User: The target is acetolactate synthase from Pseudomonadota, possibly just one domain of it. The site lies mainly on its strands, with some adjoining loops, and the binder is a nanobody.

Target sequence: MTKRSDDMHIINIVTRNSLRVLQRISGLFSRYSVNIDQMSIFSGHDGLSYFSVIVYSDDHSVQKLTNQLHKIVEVCDVRILNHKHF

Starting nanobody: EVQLVESGGGVVQPGRSLRLSCAASGFTLSFETMHWVRQAPGKGLEWIGNIFRNGNTLYNPSLKSLVTISRDDSTNTLYLQMNSLRAEDTAIYYCARGFLIIGPSGGPELVIESWGKGTLVTVSS

How should I read the comparisons?

Reply: Every structure and outcome here is predicted, and none rests on measurement. Each variant is built on the incumbent, the best design so far, and compared with it. Numbering runs sequentially along each chain, without an antibody scheme.

User: Is predicted binding diminished in the F52R variant?

Reply: Yes, diminished. Phe52 in CDR2 rests against the target's Val14, Leu48, Cys76 and Asp77, whereas the arginine variant cannot be placed reliably. This largely nonpolar patch probably suits a ring better than a charge.

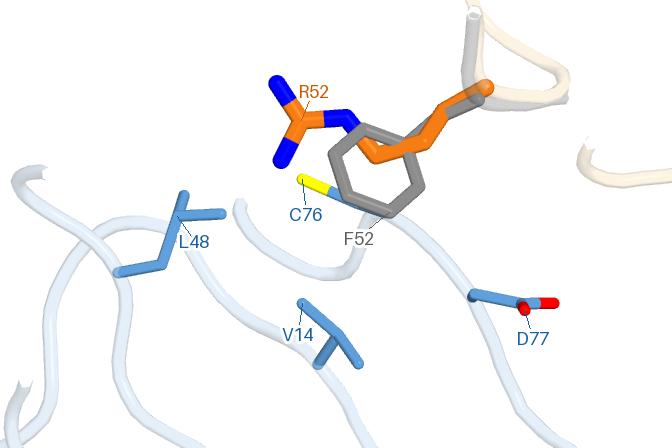
F52R is overlaid on the earlier pose near target Val14, Leu48, Cys76 and Asp77, with the old side chain gray, the new one orange and target residues blue. In every panel, a dashed line is a polar contact in that particular model; some don't hold up in repeat predictions, and the text doesn't count them.

User: True or false: relative to the incumbent, T33Y+R53S would favor binding.

Reply: False; it is predicted to disfavor binding. Thr33 in CDR1 hydrogen-bonds to target Asp77, and Arg53 in CDR2 lies against target His70. The variant's pose is uncertain, and neither substitution can be blamed separately.

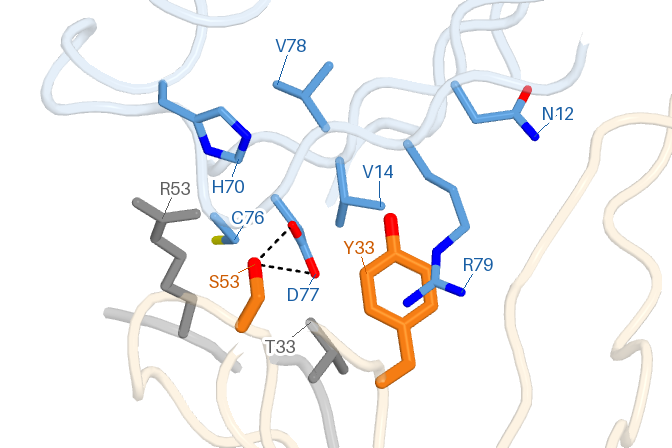
T33Y+R53S is shown with target residues including His70, Asp77 and Arg79.

User: How would binding shift if the binder took on N54I?

Reply: It is not expected to shift. Asn54 in CDR2 grazes target Val75 and Cys76. Isoleucine settles against Cys76, and binder Arg53 gains a hydrogen bond to target His70, but without net benefit, so Asn54 stays.

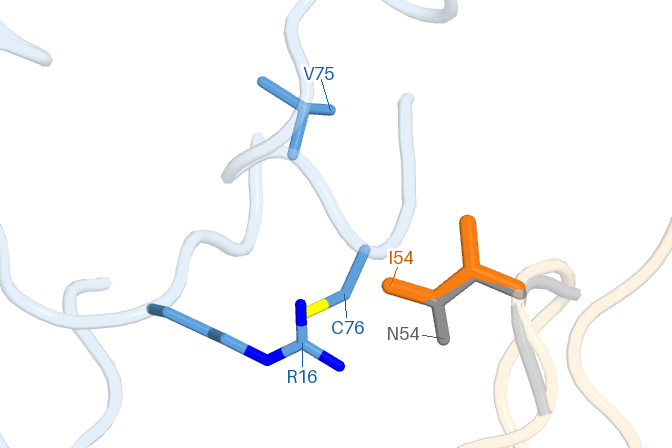
N54I is shown with target Arg16, Val75 and Cys76.

User: Claim: the N56I variant and the incumbent bind about equally. True or false?

Reply: False; the variant is predicted to bind better. Asn56 in CDR2 only brushes target Arg16 and Cys76, while isoleucine packs against Arg16, plausibly along the nonpolar stretch of that side chain. N56I is carried forward.

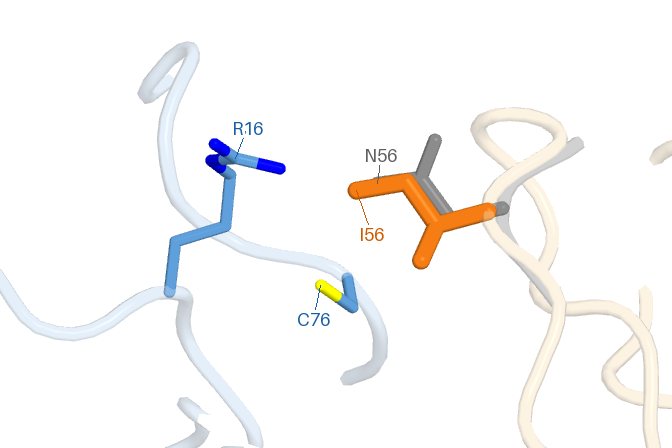
N56I is shown with target Arg16 and Cys76.

User: I only have budget for variants that improve binding. Does I102L+E113D qualify?

Reply: It qualifies; predicted binding goes up, and both CDR3 substitutions are kept. Ile102 contacts target Ser40, Ile41, Phe42 and Tyr50. Leucine retains these and adds Phe51, Ser52 and a backbone hydrogen bond to Asn12. Binder Ile101 also reaches target Leu81.

Meanwhile, the shorter Asp113 loses Glu113's salt bridge to target Arg79, and binder Thr33 and Phe52 let go of target Asp77. A better leucine fit may outweigh these losses, though neither substitution is tested alone.

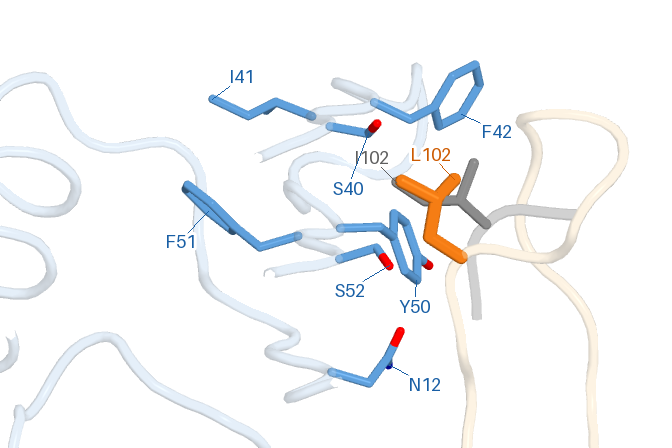
I102L is shown with target residues including Asn12, Phe42 and Tyr50.

User: Is binding diminished in the F52Y variant?

Reply: Yes, predicted binding is greatly diminished. Phe52 sits against target Val14, Leu48 and Cys76, and with tyrosine no dependable pose emerges. The patch may have no room or partner for the added hydroxyl.

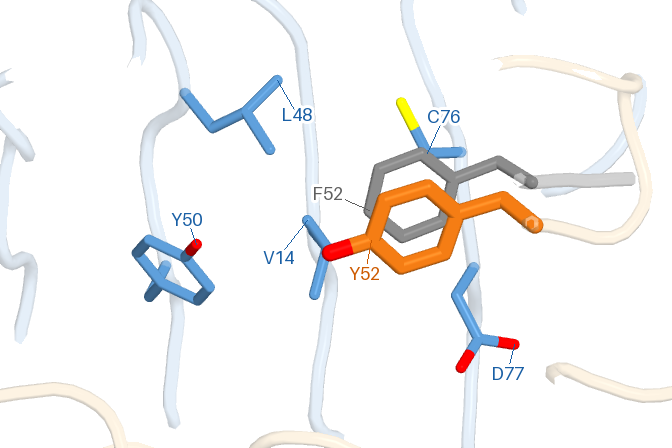
F52Y is shown with target residues including Val14, Leu48 and Cys76.

User: True or false: relative to the incumbent, L58A would favor binding.

Reply: True, as predicted, and it joins the incumbent. Leu58 in CDR2 touches target Asp46 and Leu48; alanine keeps only Leu48. Binder Phe52, Ile56 and Pro61 gain contacts with target Asp77, Cys76 and His45, respectively. Binder Glu32 loses its salt bridge to target Arg79, and binder Asn54 its hydrogen bond to the target's Val75 backbone. The smaller side chain may let the nanobody settle more snugly.

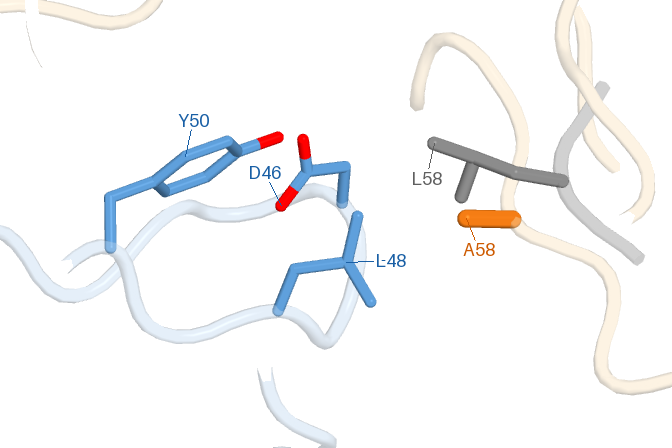
L58A is shown with target Asp46, Leu48 and Tyr50.

User: How would binding shift with G106T?

Reply: It is expected to weaken. Gly106 in CDR3 skims target Phe42, and threonine makes no lasting contact. The contacts explain little here, though the loop may need glycine's flexibility.

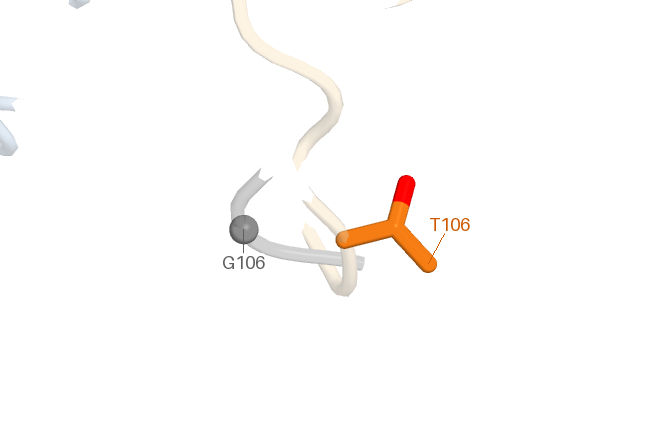
G106T is shown with no target residue close enough to draw.

User: Claim: the G98L variant and the incumbent bind about equally. True or false?

Reply: False; the variant is predicted to bind far worse. Gly98 in CDR3 just reaches target Arg79, and leucine leaves the binding arrangement unresolved. A bulky side chain might distort the base of the loop.

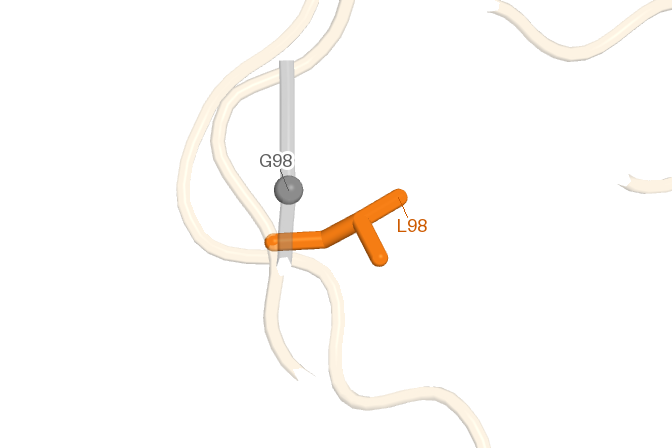
G98L is shown with no target residue within drawing range.

User: Does P108N qualify for my improvements-only budget?

Reply: It doesn't; predicted binding goes down. Pro108 in CDR3 lies against target Phe42 and Tyr50. Asparagine keeps both contacts and adds a hydrogen bond to Tyr50, so the cost may come from losing proline's rigidity or nonpolar surface.

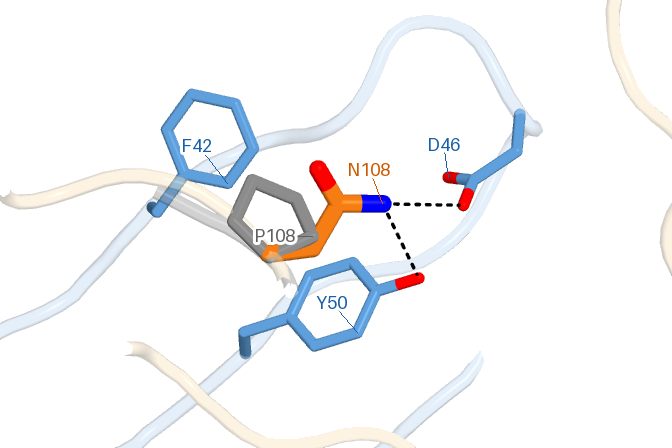
P108N is shown with target Phe42, Asp46 and Tyr50.

User: Is binding diminished in the L102K+P104V variant?

Reply: Yes, sharply diminished in the prediction. Lysine keeps most of Leu102's contacts and hydrogen-bonds to target Ser40, but loses Phe51. Binder Asn54 regains its bond to target Val75. At CDR3 position 104, neither residue contacts the target steadily in this comparison. Burying a charge is a plausible cost, but removing proline could also matter.

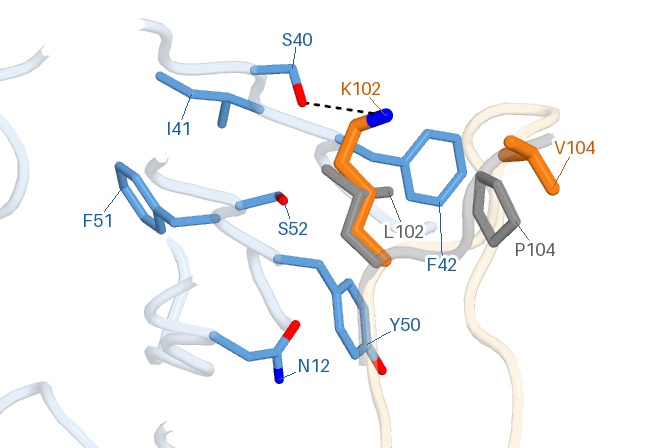
L102K+P104V is shown with target residues including Ser40, Tyr50 and Phe51.

User: True or false: relative to the incumbent, L102T would favor binding.

Reply: False; it is predicted to disfavor binding strongly. Leu102 spans target Ser40 to Phe42 and Tyr50 to Ser52, while the threonine variant has no trustworthy placement. Threonine is probably too short and polar to cover both strands.

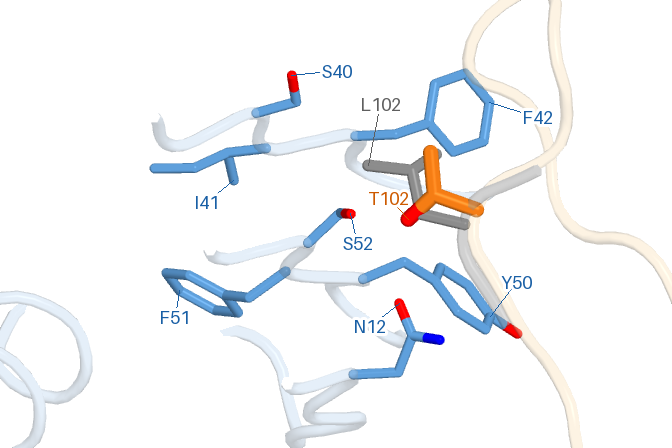
L102T is shown with target residues including Ser40, Phe42 and Tyr50.

User: How would binding shift if the binder took on F52A+L102Y?

Reply: It is expected to weaken greatly. Two well-packed side chains change together, and the new contacts cannot be assigned. Alanine may leave a gap over target Val14 and Leu48, and tyrosine may crowd leucine's place, but their effects are inseparable here.

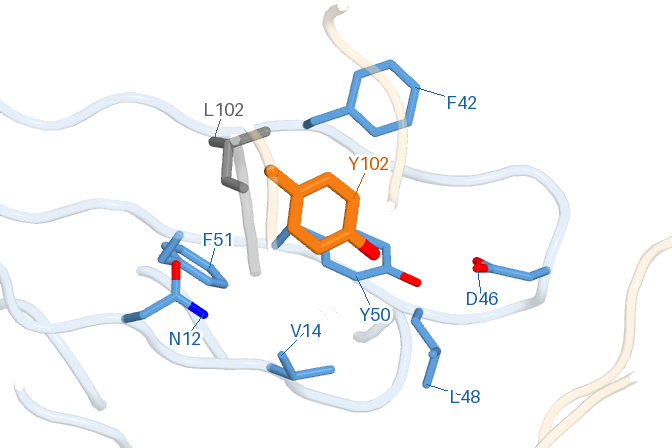
L102Y is overlaid on the earlier pose, with target residues including Phe42, Leu48 and Tyr50.

User: Claim: the L102N variant and the incumbent bind about equally. True or false?

Reply: False; its computed binding is far worse. Asparagine keeps the backbone bond to target Asn12 and adds hydrogen bonds to Ser40 and Tyr50, yet of leucine's packing only Tyr50 and Ser52 remain. The polar bonds apparently cannot repay the lost hydrophobic contact.

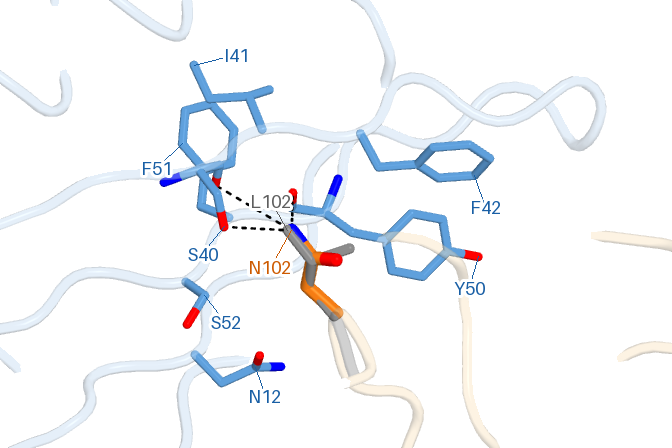
L102N is shown with target residues including Asn12, Ser40 and Tyr50.

User: On the same budget, does L100W qualify?

Reply: It doesn't; predicted binding is flat. Both residues at this CDR3 position contact target Tyr50, but tryptophan loses the backbone bond to target Asn12. Binder Glu32 and Asn54 gain contacts while Phe52, Ala58 and Pro61 lose some, perhaps an even trade. Leu100 stays.

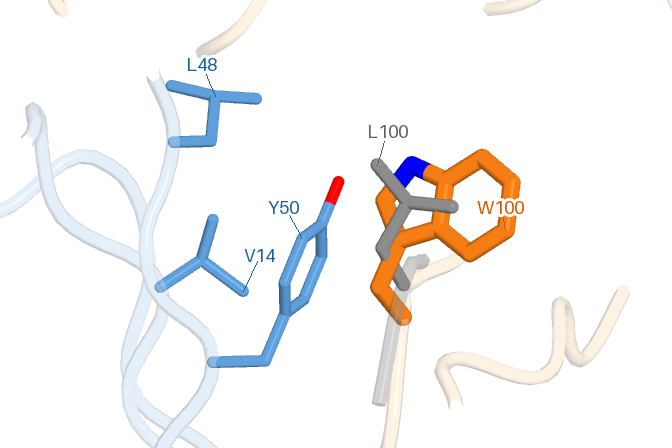
L100W is shown with target Val14, Leu48 and Tyr50.

User: Is binding diminished in the T33S+D113E variant?

Reply: No; predicted binding is enhanced, and both are kept. Thr33 grazes target Asp77 and Arg79, and serine only Arg79. Asp113 has no stable contact, while the restored glutamate lightly touches Arg79. These faint contacts do not explain the gain or show which substitution supplies it.

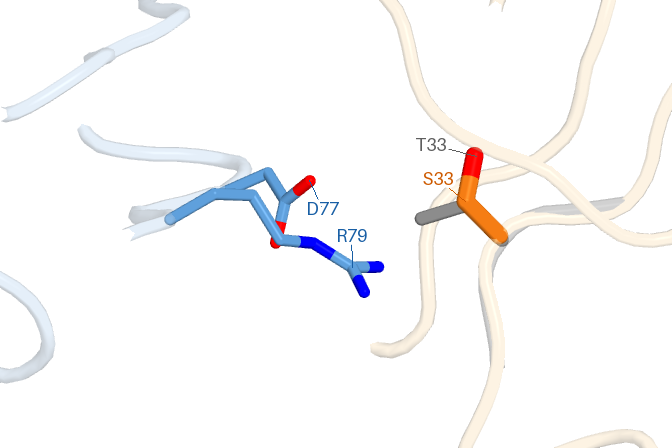
T33S is shown with target Asp77 and Arg79.

User: Which design ranks best overall?

Reply: The one differing from the start by T33S+N56I+L58A+I102L. It is predicted to bind far better than the start, with a confidently modelled interface.

Its sequence: EVQLVESGGGVVQPGRSLRLSCAASGFTLSFESMHWVRQAPGKGLEWIGNIFRNGITAYNPSLKSLVTISRDDSTNTLYLQMNSLRAEDTAIYYCARGFLILGPSGGPELVIESWGKGTLVTVSS

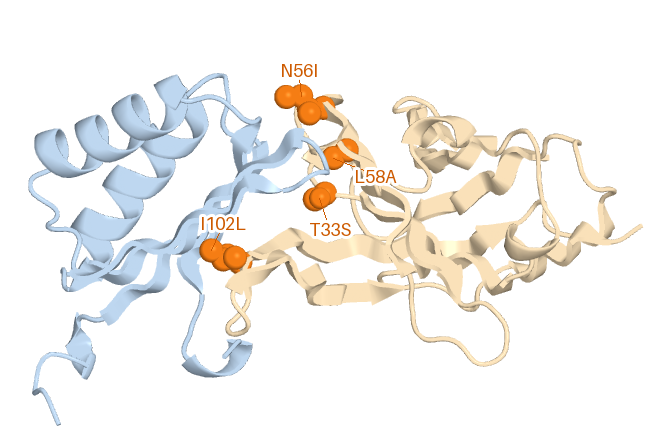
The final complex is shown with the target pale blue, the binder pale orange and side chains that differ from the start as orange spheres.

User: What does this target want from a binder?

Reply: The predictions favor well-fitted nonpolar side chains on its strands. The apparent anchors are binder Phe52, against target Val14, Leu48, Cys76 and Asp77, and binder Leu102, across the strands bearing target Phe42 and Tyr50. In CDR3, Phe99, Ile101 and Pro108 add packing, while Leu100 and Leu102 make backbone hydrogen bonds to target Asn12.

Elsewhere on the binder, they favor isoleucine at 56, a small alanine at 58, glycine at 98 and 106, and Ser33 together with Glu113. They disfavor arginine or tyrosine at 52 and polar replacements at 102 or 108, even when those add hydrogen bonds.